Mutational analysis of an antibody Fv designed against ThiS

The target was ThiS from Psychromonas, a small sulfur carrier protein of thiamine biosynthesis. The site spanned a largely hydrophobic strand surface, an adjoining loop and a short helix. All structures and outcomes described here were model predictions rather than experimental results.

Target sequence: MNVFVNEQTLEIAPDCNIEELLEALDKPLQGTAVAVNQNILSRSLWSDYSLQEGDHISLFQAIAGG

Starting Fv: VH: QVQLVQSGAEVKKPGESLKISCKGSGYTFTHHWIGWVRQKPGKGLEWVGIIEPEDSFTRYSPSFQGLVTFSADKSSSTAYLQWSSLQASDTAIYYCARLSQSLSFTAYDVWGQGTTVTVSS VL: QSVLTQPPSASGTPGQRVTISCSGGSSIDGDATFNWYQQLPATAPKLLIYNNDQRPSGVSDRFSGSKSGTSASLAISGLQSVDEADYFCAAADINRFIALFGGGTKLTVL

This is the structural model for those sequences.
Amino acid sequence: MNVFVNEQTLEIAPDCNIEELLEALDKPLQGTAVAVNQNILSRSLWSDYSLQEGDHISLFQAIAGG
Amino acid sequence: QVQLVQSGAEVKKPGESLKISCKGSGYTFTHHWIGWVRQKPGKGLEWVGIIEPEDSFTRYSPSFQGLVTFSADKSSSTAYLQWSSLQASDTAIYYCARLSQSLSFTAYDVWGQGTTVTVSS
Amino acid sequence: QSVLTQPPSASGTPGQRVTISCSGGSSIDGDATFNWYQQLPATAPKLLIYNNDQRPSGVSDRFSGSKSGTSASLAISGLQSVDEADYFCAAADINRFIALFGGGTKLTVL
């Protein structure tokens, strides 16, 4: 199925969750913020949120100085 | 009832440090991000930034990057905003606000009463 | 620069319908959601509308929100003197992971 990650189309496996997506993109879990369709998804929900066809995922990583 | 209670008004001189607090009650503190908003006298609202209390993720507005620091203490359900060196231009009311769960990044459903910070010689 | 633009003022008479606009420009995604805040004199802001058109519990149905692309509108029907306040729109610049407030609209009830 297809999702958009920071406006780039990405093909992913069915039933992929946010935590698995971050691991597949080699993104650290700590220091990363996630929004799904403009809504903040708290870290405690990442393993419980199954991605849907056409979801817009916004990832932001904290870097040194903020 | 859900509340954010902020520390009292502060009168400071330029160059002094300051740490103000925002205590949450009536809800699970670590389930909600806390935003900070500045309002200068007679002006509108300015987003200062946001903190996730569970993991201490922080995002500062570019206008405030390097000027302030956020922190949170999960055991006391308290978020903090601090300056290492105040300037007169920091004179304002500072609000903390709770982000609604799983809603847009700007949907703050509970606000503190504000902390007035006055910085003058 | 990411900016939400509102008219600085609006006015109406009791019983009228008033609208307040908010324009997000190029920094706001077409799928962005808008929120609205009411700030009564000497008080903290209060969430009035979220997710473009939803009202929190306790907010009168005289307040309604709408969105068209990167712009939003707040409507107040049956205008009352107690509606005299500052109104702010808010939205995210999600690509920079920052929140934006509009400059605010001072509503006067004549």
């Amino acid at each position: 199925m297809n999702v958009f990650v920071n406006e780039q189309t990405l093909e992913i496996a069915p039933d992929c969750n946010i935590e698995e997506l971050l691991e597949a993109l080699d993104k650290p879990l700590q220091g990363t913020a996630v929004a799904v369709n403009q809504n903040i998804l708290s870290r405690s929900l990442w393993s419980d949120y199954s991605l849907q066809e056409g979801d817009h995922i916004s990832l932001f990583q904290a870097i040194a100085g903020g | 009832q859900v509340q954010l209670v902020q520390s009292g008004a502060e009168v400071k001189k330029p160059g002094e440090s300051l740490k103000i607090s925002c205590k949450g009650s009536g809800y699970t503190f670590t389930h909600h991000w806390i935003g900070w908003v500045r309002q200068k006298p007679g002006k509108g609202l300015e987003w200062v930034g946001i903190i996730e209390p569970e993991d201490s993720f922080t995002r500062y507005s570019p206008s405030f990057q390097g000027l302030v620091t956020f922190s949170a203490d999960k055991s006391s359900s308290t978020a903090y905003l601090q300056w290492s060196s105040l300037q007169a231009s920091d004179t304002a009311i500072y609000y903390c606000a709770r982000l609604s769960q799983s809603l847009s990044f700007t949907a703050y459903d509970v606000w503190g009463q504000g902390t007035t910070v006055t910085v003058s010689s | 620069q990411s900016v939400l633009t509102q008219p600085p003022s609006a006015s109406g008479t009791p019983g009228q319908r008033v609208t307040i606009s908010c324009s997000g420009g190029s920094s706001i995604d077409g799928d962005a959601t808008f929120n609205w805040y009411q700030q009564l004199p000497a008080t903290a802001p209060k969430l009035l509308i979220y997710n473009n058109d939803q009202r929190p519990s306790g907010v009168s149905d005289r307040f309604s929100g709408s969105k068209s692309g990167t712009s939003a509108s707040l409507a107040i029907s049956g205008l009352q003197s107690v509606d005299e306040a500052d109104y702010f729109c808010a939205a995210a610049d999600i690509n920079r992971f920052i929140a934006l407030f509009g400059g605010g609209t001072k509503l006067t009830v004549l």

Binder residues are prefixed HC (heavy chain) or LC (light chain), and unprefixed residues are the target's. Numbering runs sequentially along each chain rather than following an antibody scheme. Each step was compared with the parent sequence, the best design up to that point.

Initially, HC F57 lay against G31, T32, A33, F60 and A62, and LC F97 against A33, I40 and F60. HC W33, HC L99 and HC F105 also surrounded I40, while HC D55 formed a salt bridge with R43.

In step 1, the binder was modified through HC L103G + LC D29S + LC R96N, and its predicted affinity rose. The glycine, in CDR-H3, gave up a backbone hydrogen bond with I40, and both LC positions remained peripheral. However, LC N95 gained a hydrogen bond to S58 and LC F97 reached V34 and A35, suggesting that CDR-L3 sat better on the strands. This variant became the parent sequence.

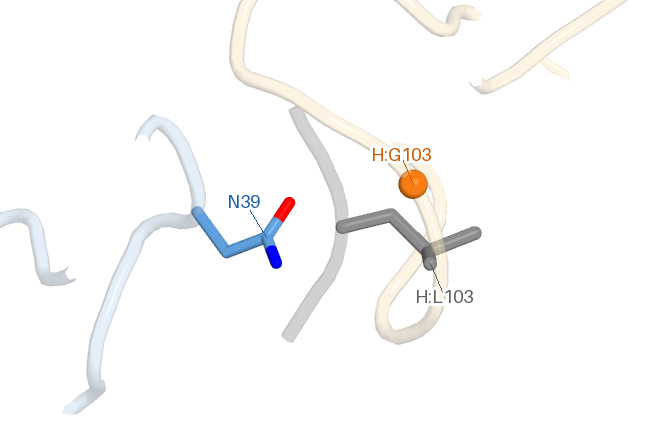
HC L103G beside N39, with the old side chain gray, the new one orange and target residues blue. Here and below, any dashes link polar atoms that lie close in one sampled model; the discussion ignores those that don't recur across predictions.

Introducing HC W33F + HC Y108F + LC S29T + LC I94V in step 2 lowered predicted binding. HC F33 kept I40 and added S42, but the shorter valine in CDR-L3 lost A35 and S58, retaining only Q38. LC F97 also lost L59, so thinner packing on the strands may have been responsible.

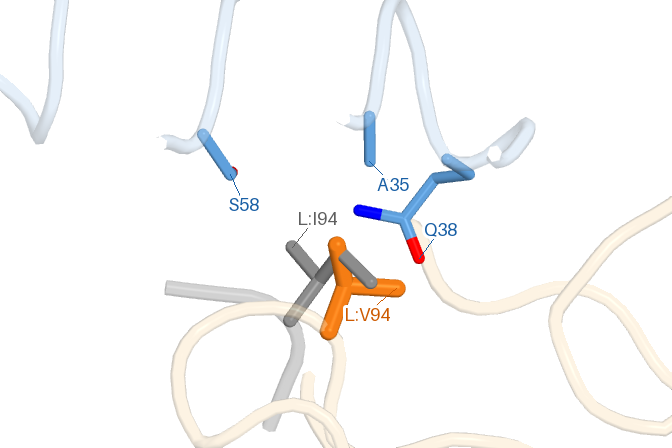
LC I94V with A35, Q38 and S58.

According to the prediction for step 3, HC D55L + HC R59H + HC G103S + LC A32G made the binder far worse at holding the target. No reliable complex emerged, leaving the cause unresolved. In CDR-H2, leucine removed a negative charge beside R43, and histidine may have been too short to replace arginine against F60.

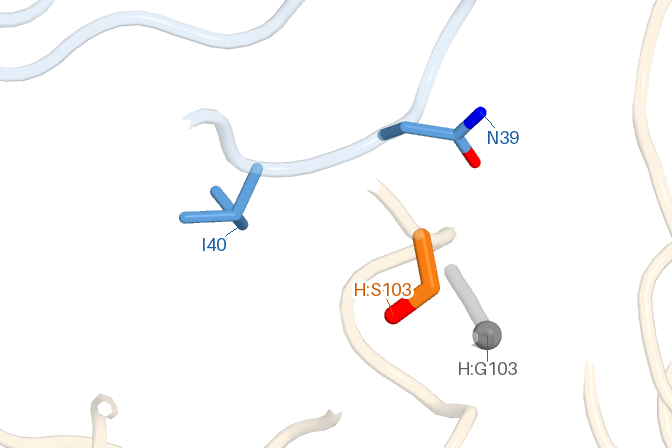
HC G103S with N39 and I40.

Step 4 applied HC R59M + LC A32H + LC I94L + LC F97L, and predicted affinity fell sharply, with no dependable binding geometry. LC F97 had spanned A33 to A35, I40 and S58 to F60. Leucine, although hydrophobic, probably could not cover that surface as a flat ring did, but its effect was not isolated.

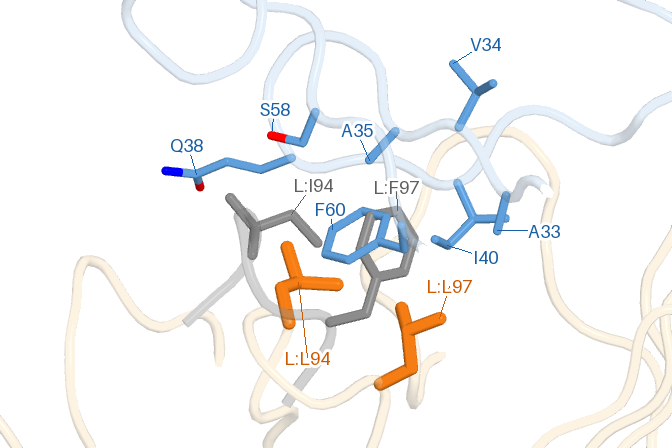
LC F97L and LC I94L with A33, V34, A35, Q38, I40, S58 and F60.

Introducing HC D55N + HC L99W + HC S104T + LC N95D in step 5 greatly weakened predicted binding, and the Fv could not be placed with confidence. LC N95 had hydrogen-bonded to E7 and S58, so aspartate there risked repulsion from E7. Tryptophan at HC 99 may also have crowded I40.

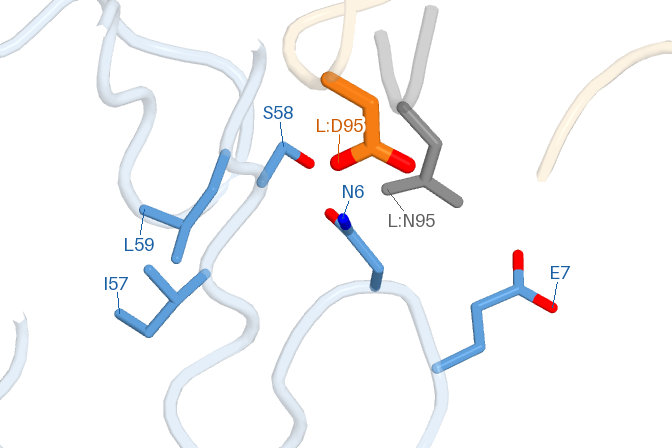
LC N95D laid onto the parent's pose, with N6, E7, I57, S58 and L59.

In step 6, HC G103T + LC A32S + LC I94V + LC N96R left the binder with a poorer predicted hold on the target. HC T103 restored the backbone bond with I40, but LC V94 again lost A35 and S58, and LC F97 lost S58 and L59. The recurrence suggested that isoleucine's extra carbon helped seat CDR-L3.

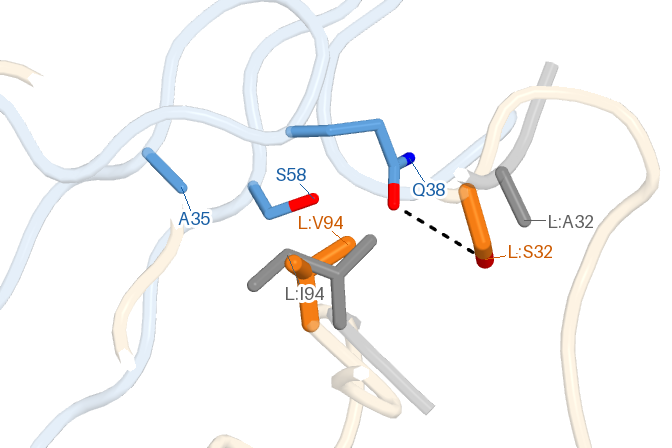
LC I94V and LC A32S with A35, Q38 and S58.

Step 7 altered the binder through LC A32L + LC I94L + LC N95Q, and its computed affinity dropped. Leucine at LC 94 kept A35 and Q38 but not S58, the longer glutamine lost the bonds to E7 and S58, and LC F97 left V34, A35 and S58. New hydrogen bonds from CDR-L1 to Q38 apparently did not compensate.

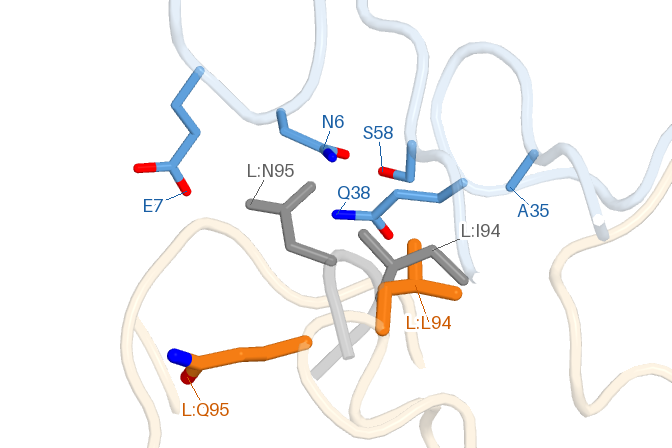
LC I94L and LC N95Q with N6, E7, A35, Q38 and S58.

Introducing HC W33L + HC D55Y + LC T33N + LC A92N in step 8 reduced predicted binding. HC L33 met S42 instead of I40, while the tyrosine lay against Q30 and R43 without aspartate's complementary charge. HC F105 also left I40, and CDR-L3 lost contact with S58. Uncovering the hydrophobic I40 plausibly outweighed new bonds from HC T106 to N39.

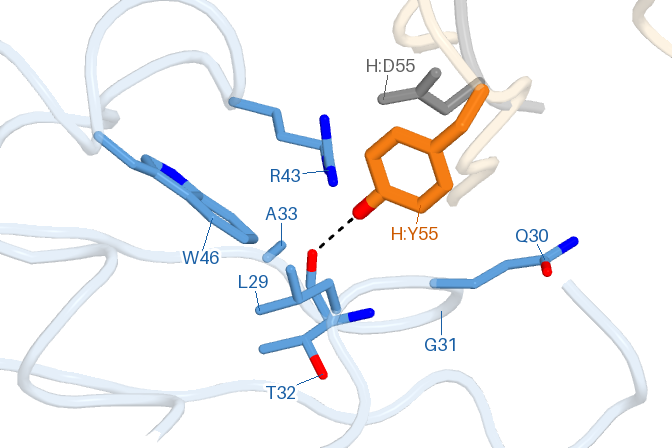
HC D55Y with L29, Q30, G31, T32, A33, R43 and W46.

For step 9, the prediction was that HC F57Y + LC D31N + LC A32S + LC I94V made the binder much worse at holding the target. No convincing complex was obtained. Tyrosine added a hydroxyl to the ring lying between G31 and A62, where a polar group may have been costly, although the valine was also suspect.

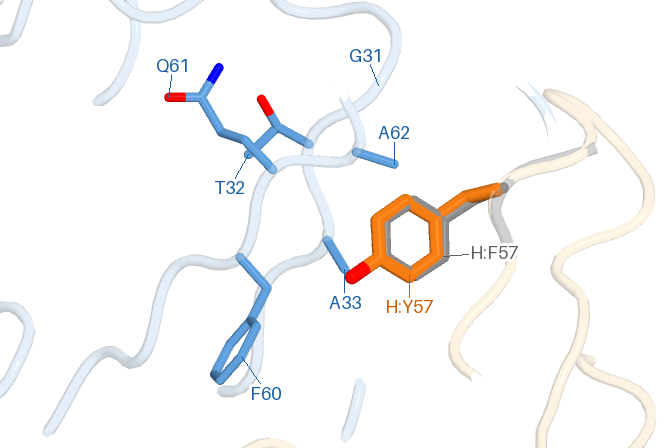
HC F57Y with G31, T32, A33, F60, Q61 and A62.

In step 10, the binder was changed through HC F105L + LC T33P, and its predicted affinity increased. Leucine stayed on I40, though the backbone bond to Q38 disappeared, and proline pressed against Q38, which threonine had only grazed. HC H31 gained S42 and S44, and HC W33 gained A33. These additions, and perhaps a stiffer CDR-L1, seemed to outweigh the lost LC N95 bonds and HC R59 contact with F60. Both mutations were carried forward.

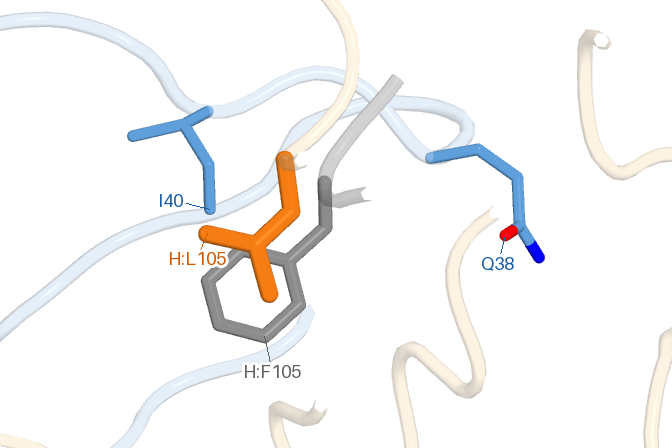
HC F105L with Q38 and I40.

Introducing HC E52W + HC F57H + HC Q101M + HC S102N in step 11 severely reduced predicted binding and left no trustworthy pose. The mutations removed the carboxylate paired with R43, the amide bonded to S44 and the phenyl ring on A33 and F60. Any of these losses could have contributed.

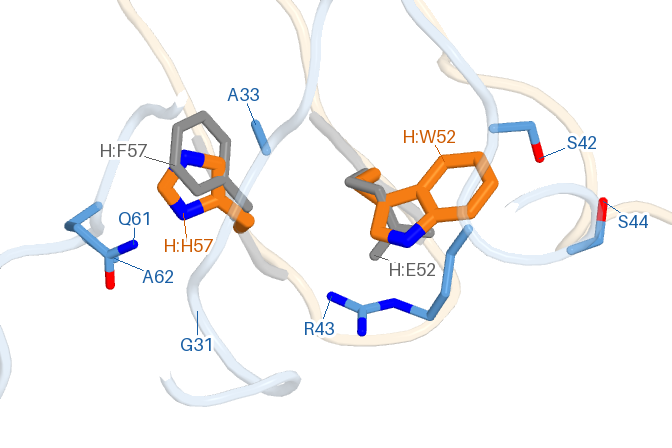
HC F57H and HC E52W laid onto the parent's pose, with G31, A33, S42, R43, S44, Q61 and A62.

According to the prediction for step 12, HC W33L + HC E52D + HC L99V + LC A99G made the binder better at holding the target. HC L33 exchanged A33 for S42 but, unlike in step 8, kept I40, as did HC V99. HC D52 bonded to the R43 backbone, and the salt bridges from HC 52 and HC 55 disappeared. LC 99 remained off the interface. HC T30 and HC E54 gained S44 and HC H31 shifted to L45, suggesting that smaller side chains let the helix fit more closely. This became the parent sequence.

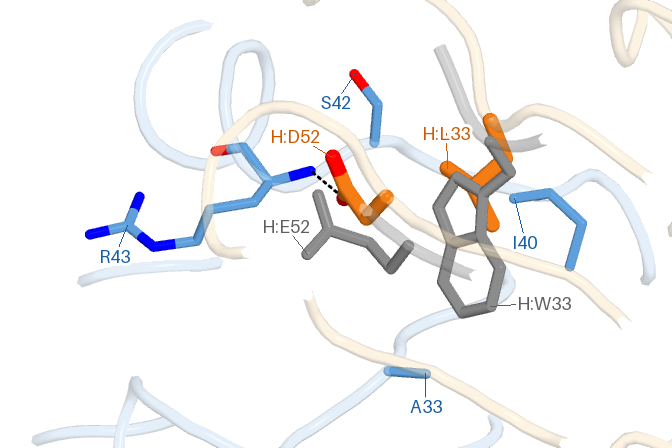
HC W33L and HC E52D with A33, I40, S42 and R43.

Step 13 applied HC F57W + LC F97E, and predicted affinity fell steeply, without a credible pose. Both phenylalanines had lain on A33 and F60. Glutamate placed a charge against this nonpolar surface, and tryptophan may have been too large, but the two effects could not be separated.

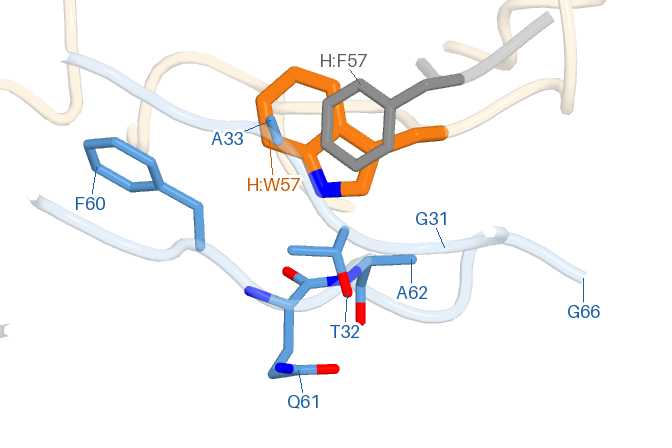
HC F57W with G31, T32, A33, F60, Q61, A62 and G66.

Introducing HC T30I + HC G103S + LC N95L in step 14 left predicted binding essentially intact. HC 30 and HC 103 kept their bonds to S44 and I40, probably because both used the backbone, and LC 95 stayed marginal. Isoleucine added packing on S44, while HC V99 lost I40 and LC D31 its bond to Q38. The parent sequence was retained.

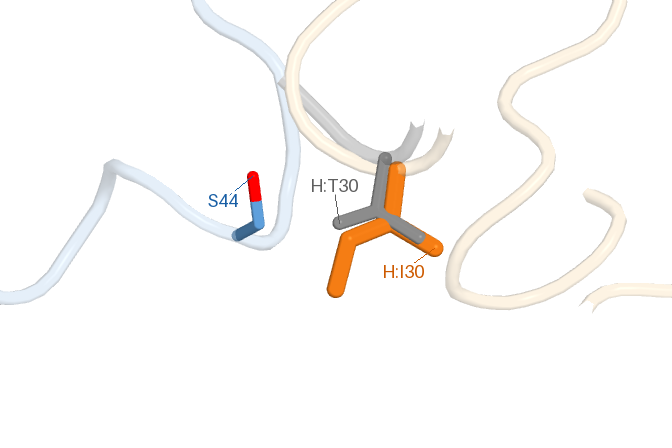
HC T30I with S44.

In step 15, HC H31R + HC D55N + LC D31R + LC P33D was predicted to weaken the binder's hold. HC R31 lost histidine's backbone bond to S42 and packing on L45, and LC R31 traded a bond to Q38 for a salt bridge with E7. HC N55 gained bonds to the L29 and T32 backbones but offered R43 no charge. The new polar contacts apparently did not repay these losses.

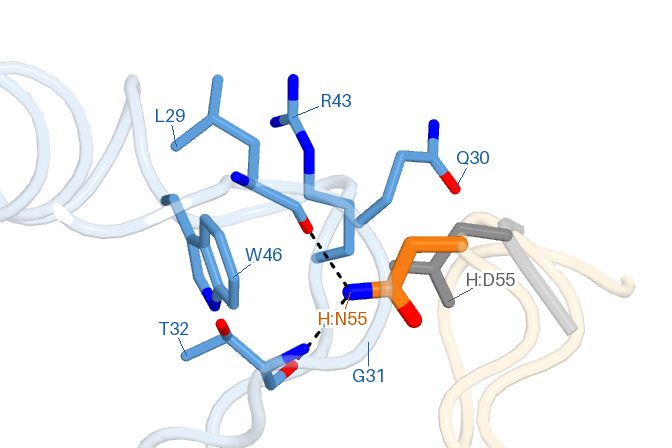
HC D55N with L29, Q30, G31, T32, R43 and W46.

Step 16 restored starting residues through HC V99L + HC G103L + LC N96R, and predicted affinity held steady. HC 99 still packed on I40, HC 103 kept its backbone bond, and LC 96 only skimmed F60. Despite some rearrangement around S44 and L45, these positions appeared tolerant, and the parent sequence stood.

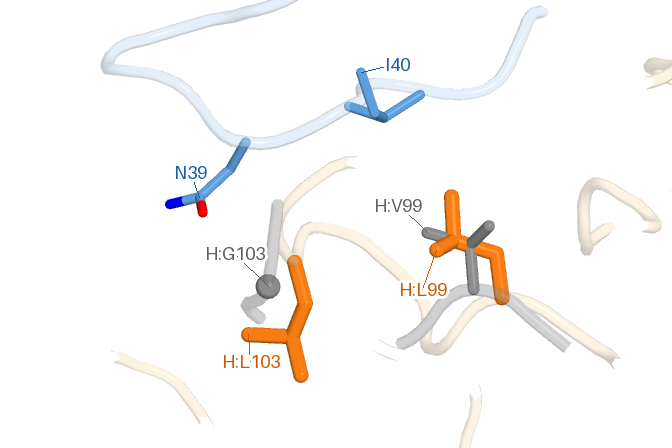
HC G103L and HC V99L with N39 and I40.

Introducing HC L33W + LC A92S + LC N96R in step 17 scarcely changed predicted binding, so it was not carried forward. Tryptophan covered I40 and S42 and regained A33, while HC D52 bonded to S42 as HC H31 let go. The smaller residue at HC 33 therefore seemed unnecessary for the gain in step 12.

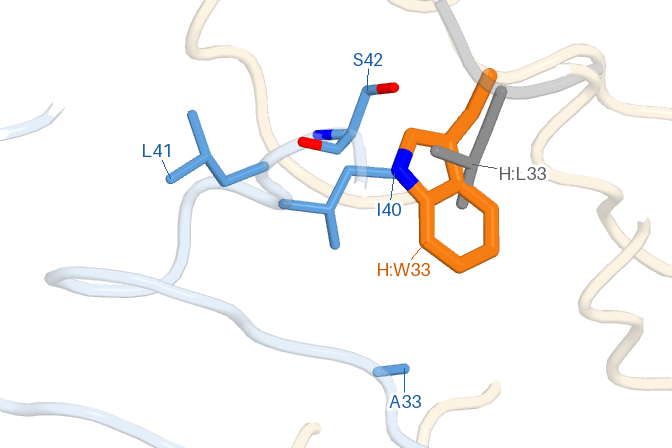
HC L33W with A33, I40, L41 and S42.

According to the prediction for step 18, HC F57Y + HC T58L made the binder far worse at holding the target. Tyrosine kept G31, T32, A33 and A62 but exchanged packing on F60 for a hydrogen bond to its backbone. HC 58 stayed peripheral. Burying the hydroxyl may have been costly, although these modest contact changes did not fully explain the drop.

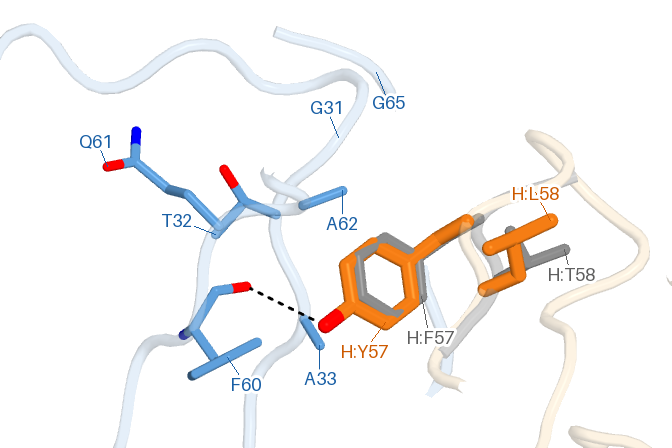
HC F57Y and HC T58L with G31, T32, A33, F60, Q61, A62 and G65.

The best design came from step 12 and combined the mutations of steps 1, 10 and 12. It had a confidently modelled interface and far better predicted binding than the starting Fv.

Final Fv: VH: QVQLVQSGAEVKKPGESLKISCKGSGYTFTHHLIGWVRQKPGKGLEWVGIIDPEDSFTRYSPSFQGLVTFSADKSSSTAYLQWSSLQASDTAIYYCARVSQSGSLTAYDVWGQGTTVTVSS VL: QSVLTQPPSASGTPGQRVTISCSGGSSISGDAPFNWYQQLPATAPKLLIYNNDQRPSGVSDRFSGSKSGTSASLAISGLQSVDEADYFCAAADINNFIGLFGGGTKLTVL

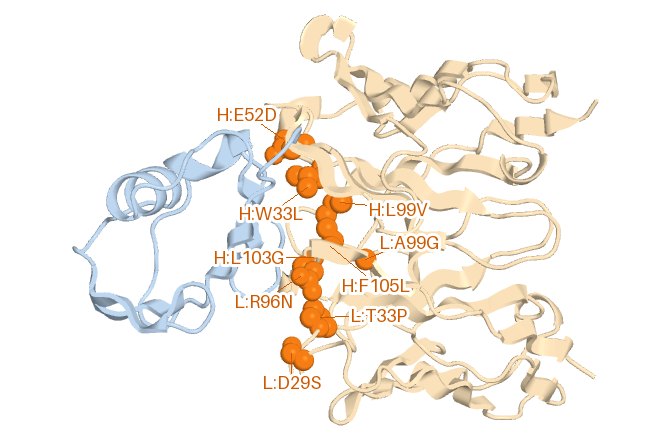
The final complex, with the target pale blue, the binder pale orange and side chains differing from the start as orange spheres.

Overall, the predictions favored phenylalanine at HC 57 and LC 97 over A33 and F60, with isoleucine at LC 94 against A35 and Q38. They favored hydrophobic residues at HC 33, HC 99 and HC 105 around I40, with some freedom in size. At the helix, they favored acidic HC 52 and HC 55 near R43, even without salt bridges, and HC H31 against S42 and L45. At Q38, LC P33 supplied packing, and LC S29 and LC D31 hydrogen bonds. The backbone contacts at HC 30 and HC 103 tolerated different side chains.

Because mutations were always combined, individual contributions remained inferences. The predictions most clearly disfavored replacing either phenylalanine or HC R59, which lay on F60. They also argued against shortening LC I94, removing the charge at HC 55, and trading hydrophobic coverage of the strands or I40 for extra polar contacts.